Nanobody replacements against a putative TonB box-like protein

The nanobody covered a surface of the putative TonB box-like protein where a short helix led into a strand, with further strands alongside. This patch offered aromatic and aliphatic side chains, a few charges and exposed backbone. All structures and binding outcomes here were predicted by computation, and none was measured.

Target sequence: MFYRHYKGNDYYVLGVVKQGVNPEKAKGYLSATHTETGHVQPVFLYENGFHANIDDSLILYIDTQGNYWLRPEEMFFEYVEVDGQSVRRFTPFNPRTMGGN

Starting nanobody sequence: QVQLVESGGGLVQPGGSLRLSCVASGFTISDDMINWFRQAPGKEREFVAGVLLPFGYTYYADSVKGRFTVSRDDAKNTVYLQMNSLKPEDTGVYYCKRLQRGSLDTLWGQGTQVTVSS

Modelled complex:
């Protein structure tokens, strides 16, 4: 699903990352940067989801340059204050009809 | 041609040791995960050990922890499986498997036979 950050950049959410790593179930992996720690870590690709060695519920998403990011789920969906207005940190959009231009 | 080639298998007595090699050609393994699997006759392939090369993380099945060690030689584009204190239940064909970064495409080697028997 496509999202627009309140500063104007566009992203695509791939999913929520589940806790726990079982290497025998992995089909591949991604390197993703955690937005809050700055650390790069592996995210394993399973047949039906994403798994990593994590302590928090993280959103996995990609920017327009092909970089993968991990952000705490609560933070991803929270509201922020911009010029006295409460706005979503990330707002979903449909690139065909609204904000994908 | 991209391929993985296992070697170093053989016949060994219980309590013995072997070192398997997984040599990659046609690509560089430095951004990959290389996993070892084994298959006994009439059984499904099972995970043995692996290394996520960019991060240096290693993983082991419970049945081999403390006996097997995965290592690498980047200059030779090779991953090793050091197998110590071998048991008859370690008998099987050993395969290495590539998991590529950013891809669901996988690659298997042809396998090397390990036989642990008196």
């Amino acid at each position: 699903m496509f999202y627009r950050h309140y500063k104007g950049n566009d992203y695509y959410v791939l999913g929520v990352v589940k806790q726990g790593v079982n290497p025998e179930k992995a089909k591949g992996y991604l390197s993703a940067t955690h937005t809050e720690t700055g650390h790069v870590q592996p995210v394993f690709l399973y047949e039906n989801g994403f798994h990593a060695n994590i302590d928090d519920s993280l959103i996995l998403y990609i920017d327009t340059q092909g970089n993968y990011w991990l952000r705490p789920e609560e933070m991803f969906f929270e509201y922020v204050e911009v010029d006295g207005q409460s706005v979503r940190r990330f707002t979903p959009f449909n690139p065909r009809t609204m904000g994908g231009n | 041609q991209v391929q993985l080639v296992e070697s170093g298998g053989g016949l060994v007595q219980p309590g013995g040791s072997l070192r398997l090699s997984c040599v990659a050609s046609g690509f560089t393994i430095s951004d990959d995960m290389i996993n070892w699997f084994r298959q006994a006759p009439g059984k499904e392939r099972e995970f043995v050990a692996g290394v996520l090369l960019p991060f240096g993380y290693t993983y082991y099945a419970d049945s081999v922890k403390g006996r097997f060690t995965v290592s690498r030689d980047d200059a030779k584009n090779t991953v090793y499986l050091q197998m110590n204190s071998l048991k008859p239940e370690d008998t099987g064909v050993y395969y290495c498997k590539r998991l590529q970064r950013g891809s669901l495409d996988t690659l298997w080697g042809q396998g090397t036979q390990v036989t642990v028997s008196s």

Residues are numbered sequentially along each chain, without an antibody numbering scheme. Every replacement was made in the binder, and each mutant was compared with its parent, the best design up to that point.

1. D31E in CDR1 was paired with R101H in CDR3. D31 had made a backbone hydrogen bond with target Y29, and R101 had rested against the same tyrosine. The mutant scored above the starting design and became the parent. E31 kept the bond, while H101 touched target Y29, L30 and S31 and hydrogen-bonded to the S31 backbone. Binder F37 also reached target E24. The compact, polar ring may have suited this strand, though the two replacements were not separated.

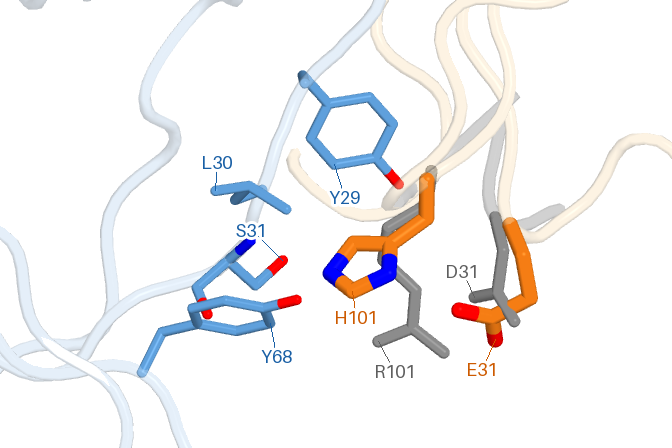
D31E and R101H near target Y29, L30, S31 and Y68, with old side chains gray, new ones orange and target residues blue. These views use one predicted model apiece and draw its polar contacts as dashes; the description keeps to bonds found in a majority of the models.

2. P54R changed a CDR2 proline that grazed target Y29, and L104V shortened a CDR3 leucine lying against target L45. By the score, the pair was inferior to the parent. R54 hydrogen-bonded to target S31, but V104 only brushed K27 and L45. Lost hydrophobic contact or a loosened CDR2 may have outweighed the added bond.

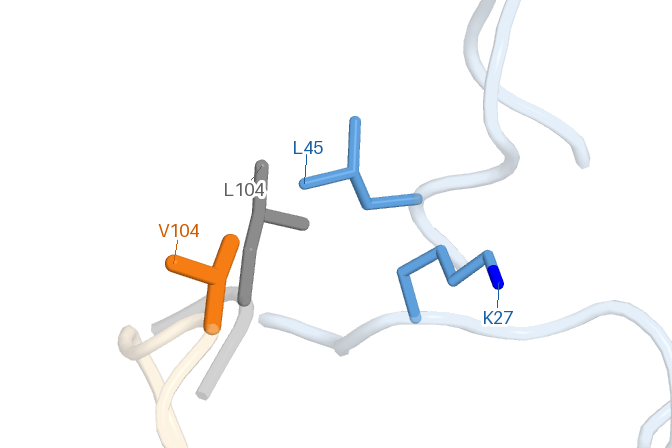
L104V beside target K27 and L45.

3. Y57W enlarged a CDR2 ring that sat on target P42, while T106I altered a CDR3 residue that skimmed target K27. This mutant scored far below the parent. It could not be placed reliably on the target, so contacts offered no explanation and neither replacement could be singled out.

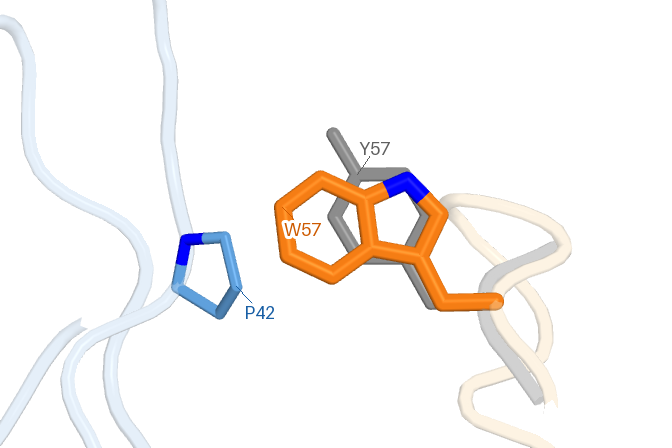
Y57W with target P42.

4. T106L changed only that threonine at the edge of target K27. It was predicted to destabilize the complex. L106 found no consistent partner, and binder F37 lost target E24. Extra hydrophobic bulk apparently had little to settle against here.

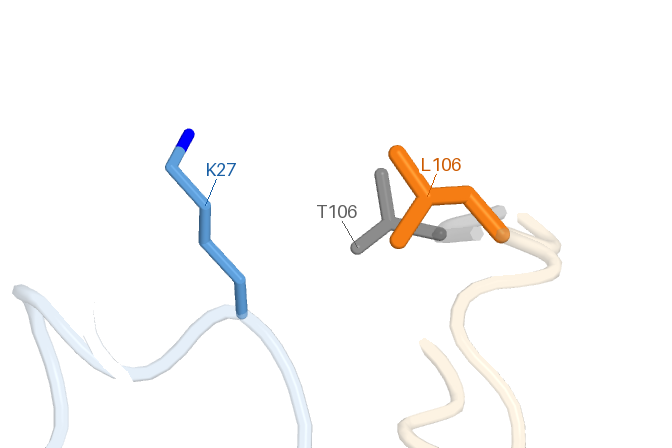
T106L near target K27.

5. L99D put a carboxylate in place of the CDR3 leucine covering target A26, K27 and G28. The score fell far below the parent's, and no dependable binding arrangement emerged. Despite the nearby lysine, this spot probably called for nonpolar cover, since shielding a charge from water is costly.

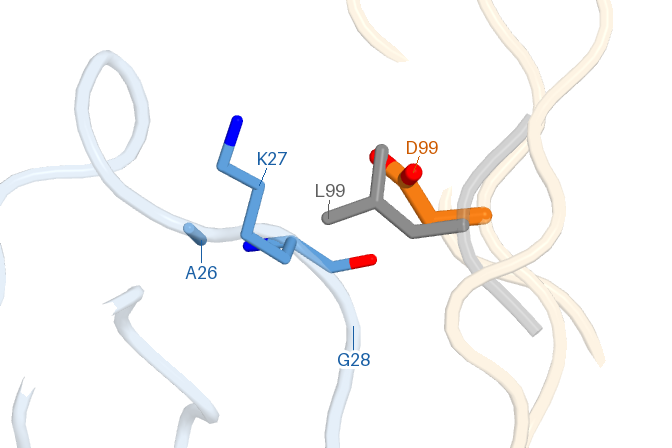
L99D at target A26, K27 and G28.

6. P54K replaced the proline grazing target Y29, and H101R restored arginine where histidine touched target Y29, L30 and S31 and bonded to the S31 backbone. The result was far inferior by the score. The model could not settle on a placement; losing the histidine was a plausible cause, but the lysine may have contributed.

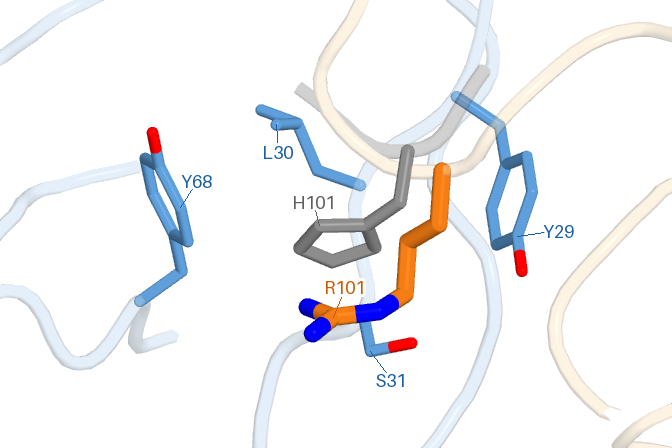
H101R alongside target Y29, L30, S31 and Y68.

7. N35L exchanged a CDR1 amide, in marginal contact with target P23, for a similarly sized hydrocarbon. It was predicted to stabilize the complex greatly, and this mutant became the parent, retaining E31 and H101. L35 itself still only grazed P23, but binder M33 gained target Y29, F37 gained P23 and R45 gained E24. Binder F47, L52 and F55 lost target E24, F44 and Q41, respectively. The benefit was probably indirect, with leucine helping the surrounding face settle against the helix.

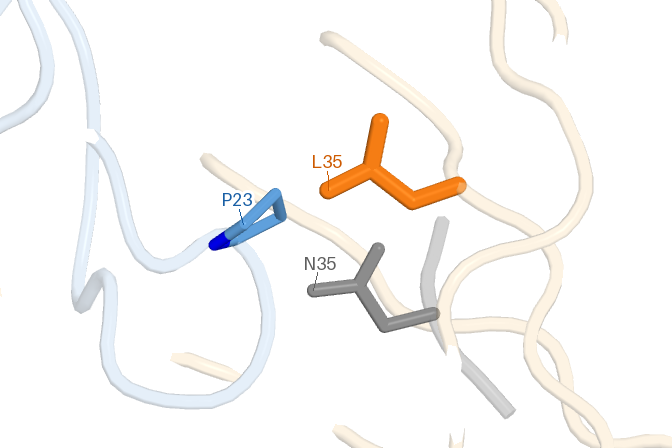
N35L next to target P23.

8. Y59T trimmed a CDR2 tyrosine that brushed target P42, and G102L added a side chain to a CDR3 glycine whose backbone bonded to that of target Y29. Together they scored far below the parent. T59 had no stable contact. L102 kept the backbone bond and touched target L30 and Y68, but binder H101 lost Y68 and S31, including its hydrogen bond. Leucine may have crowded its neighbor, although Y59T could also have mattered.

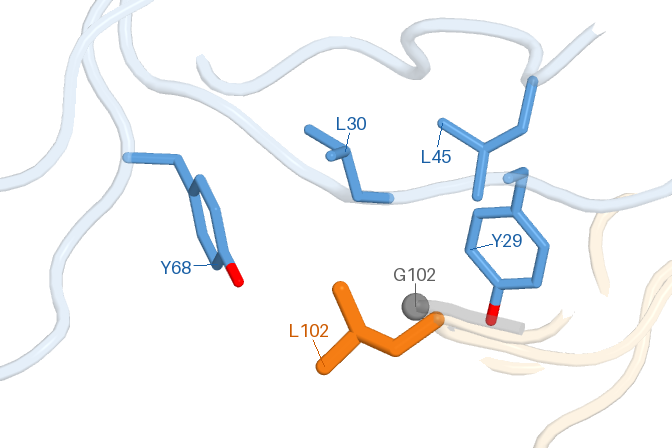
G102L among target Y29, L30, L45 and Y68.

9. H101F replaced the histidine, which in this parent touched target Y29, L30, S31 and Y68 and bonded to the S31 backbone. The mutant was inferior by the score. Phenylalanine preserved contact with Y29, L30 and Y68 but lost S31. A ring evidently supplied the packing, while the hydrogen bond needed a polar group that phenylalanine lacked.

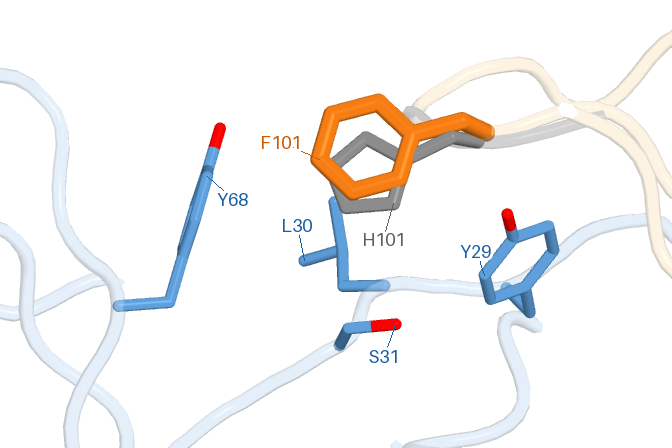
H101F facing target Y29, L30, S31 and Y68.

10. H101R, now alone, replaced the same histidine spanning target Y29, L30, S31 and Y68. A large destabilization of the complex was predicted. Arginine retained only Y29, and binder R45 lost its packing against target E24. The long, flexible side chain seemed a poor fit for the site, supporting a role for histidine in the first mutant's gain.

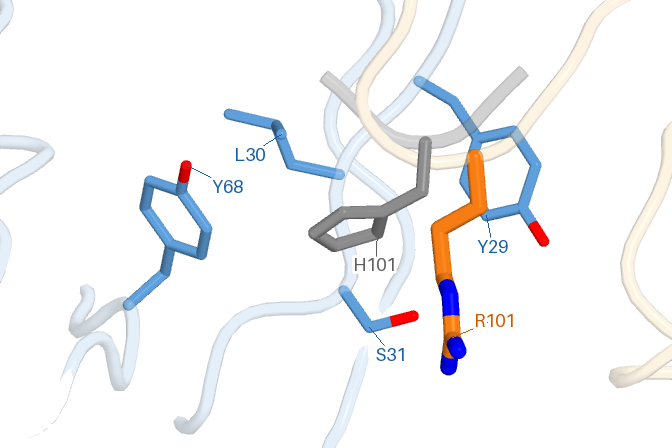
H101R with target Y29, L30, S31 and Y68.

11. S103D and T106V both lay in CDR3, where S103 lightly touched target K27, G28, Y29 and L45, and T106 now rested on K27. The mutant scored well below the parent, a large drop. D103 grazed only K27 and G28, while V106 stayed on K27. These small contact changes did not explain the size of the loss.

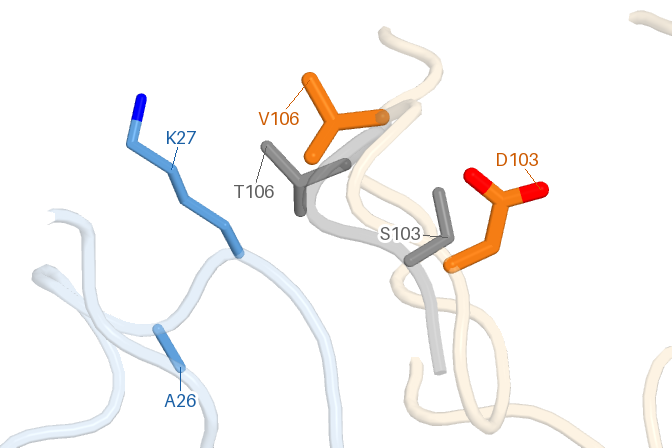
S103D and T106V near target A26 and K27.

12. L99H replaced the leucine now covering target A26, K27, G28 and F44, while H101D replaced the ring touching Y29, L30, S31 and Y68. By the score, this combination was far inferior. H99 kept only K27. D101 lost Y68 but hydrogen-bonded to both the backbone and side chain of S31, and binder R45 lost its salt bridge with target E24. Extra hydrogen bonding apparently could not offset the other losses.

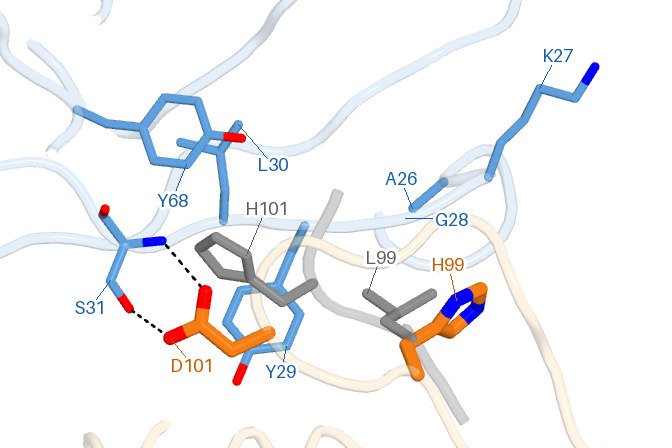
L99H and H101D along target A26 to S31, with Y68.

13. P54K and L99D combined changes to the proline skimming target Y29 and the leucine over A26, K27, G28 and F44. They were predicted to destabilize the complex severely, and no trustworthy placement was found. L99D alone had done the same in an earlier parent, so it may have sufficed here.

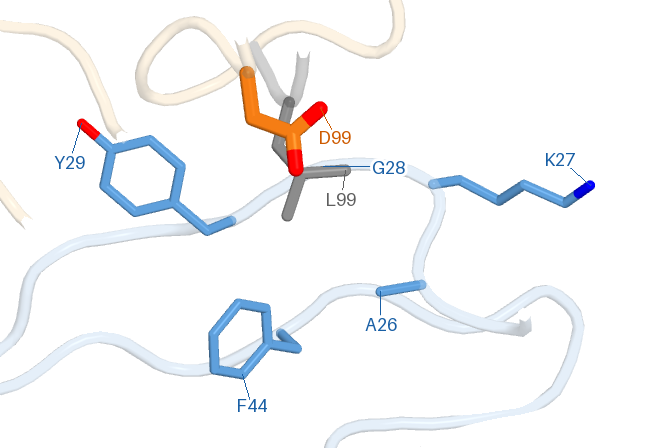
L99D beside target A26 to Y29 and F44.

14. Y59L removed the ring brushing target P42, and T106Y introduced one where threonine lay on target K27. This mutant scored below the parent. L59 grazed target N53, and Y106 remained on K27. Binder Y57 gained target P42, while R45 lost its packing on E24. Neither new side chain added a firm contact, and their separate effects remained unknown.

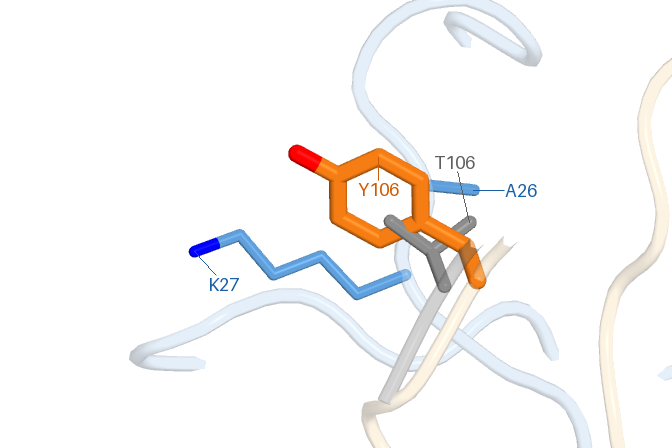
T106Y near target A26 and K27.

15. L104P replaced the leucine resting on target K27 and L45. Its score came out far below the parent's. Proline only skimmed K27, and binder M33, F37 and R45 lost contacts gained with N35L, though a few others formed. As with valine, reduced reach probably mattered, and proline may also have distorted CDR3.

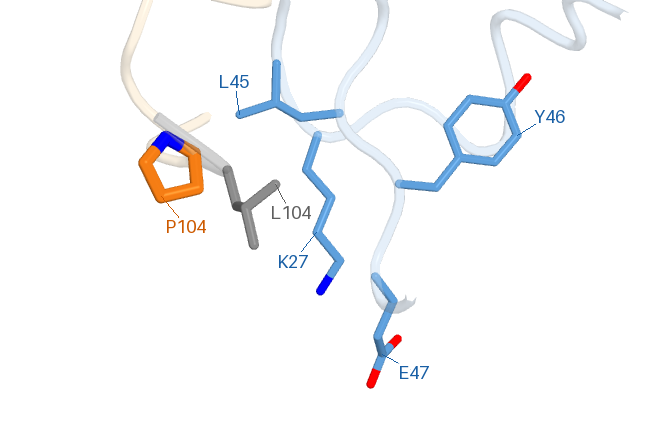
L104P by target K27, L45, Y46 and E47.

16. L99W put a large ring system in place of the leucine on target A26, K27, G28 and F44. The mutant was far inferior by the score. Tryptophan kept all four contacts and added a hydrogen bond to the K27 backbone. However, binder F37 lost target P23 and E24, and R45 lost its packing on E24, while F47 and F55 gained contacts. The bulk may have shifted the framework against the helix.

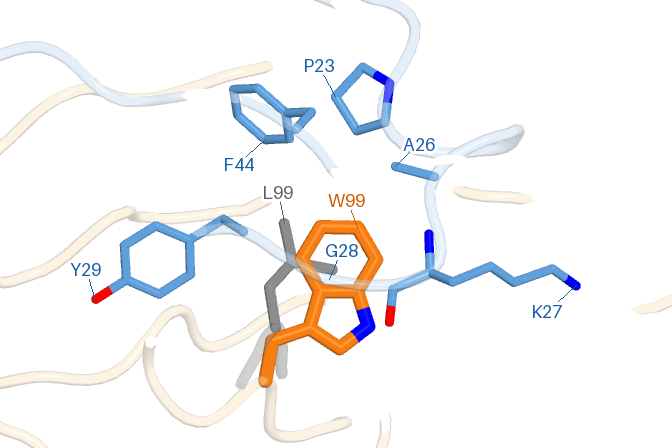
L99W amid target P23, A26 to Y29 and F44.

17. L99F tried a smaller aromatic over the same target residues, A26, K27, G28 and F44. It was predicted to destabilize the complex greatly, leaving the binder's position uncertain. Hydrophobicity alone seemed insufficient, suggesting that leucine's branched shape mattered too.

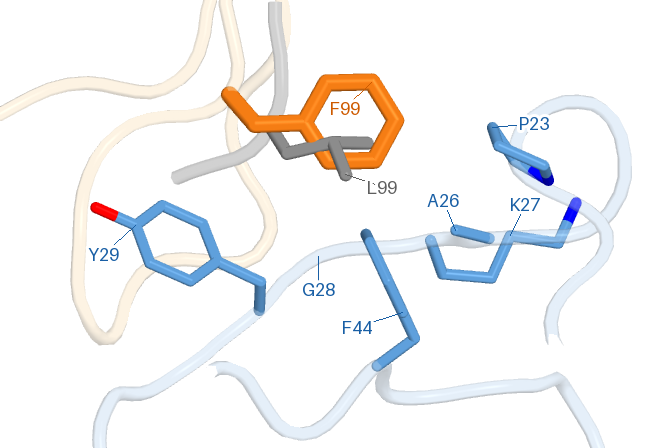
L99F amid target P23, A26 to Y29 and F44.

18. K97L replaced a CDR3 lysine that hydrogen-bonded to the backbone of target P23, E24 and A26, and L99Y replaced the leucine over A26, K27, G28 and F44. The mutant scored far below the parent and had no reliable placement. Leucine could not donate lysine's side-chain hydrogen bonds at the helix end, but other rings at position 99 had also fared poorly, so either change could have been responsible.

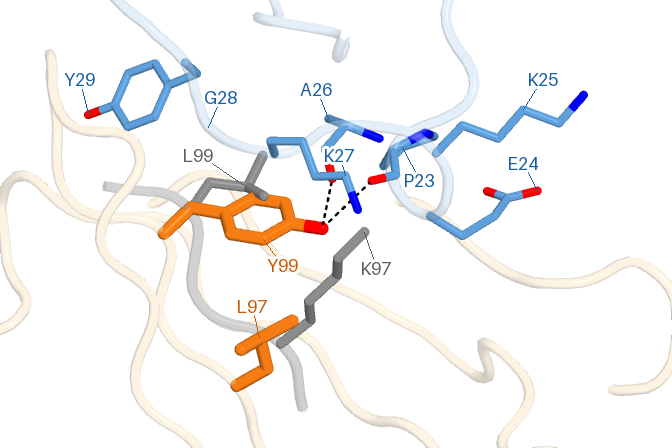
K97L and L99Y along target P23 to Y29.

The best design overall was mutant 7, carrying D31E, N35L and R101H. It scored far above the starting nanobody, and its interface was predicted with confidence.

Final nanobody sequence: QVQLVESGGGLVQPGGSLRLSCVASGFTISEDMILWFRQAPGKEREFVAGVLLPFGYTYYADSVKGRFTVSRDDAKNTVYLQMNSLKPEDTGVYYCKRLQHGSLDTLWGQGTQVTVSS

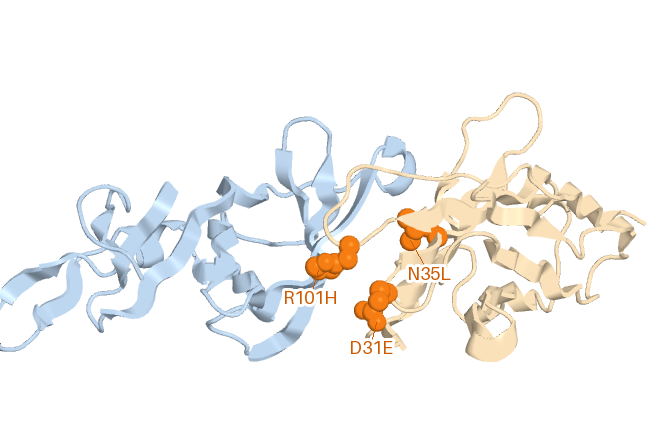
The final complex, with the target pale blue, the binder pale orange and side chains differing from the start as orange spheres.

The predictions favored a binder that gripped both the target's helix and the following strand. At the helix, binder F37 and F47 covered target P23, R45 formed a salt bridge with E24, and K97 donated hydrogen bonds to the backbone, with nonpolar leucine preferred to asparagine at nearby position 35. Along the strand, binder E31, Q100 and G102 made backbone hydrogen bonds with target Y29, while M33 and L52 lay against it.

The clearest predicted preferences were for leucine at binder position 99, over target A26, K27, G28 and F44, and for histidine at 101, combining ring packing with a bond to the S31 backbone. Leucine at 104, reaching target L45, and threonine at 106 were also favored, as was glycine at 102 on less direct evidence. The changes to avoid were charge or aromatic rings at 99, arginine or phenylalanine at 101, proline at 104, and added bulk that gained local contacts at the expense of neighboring ones.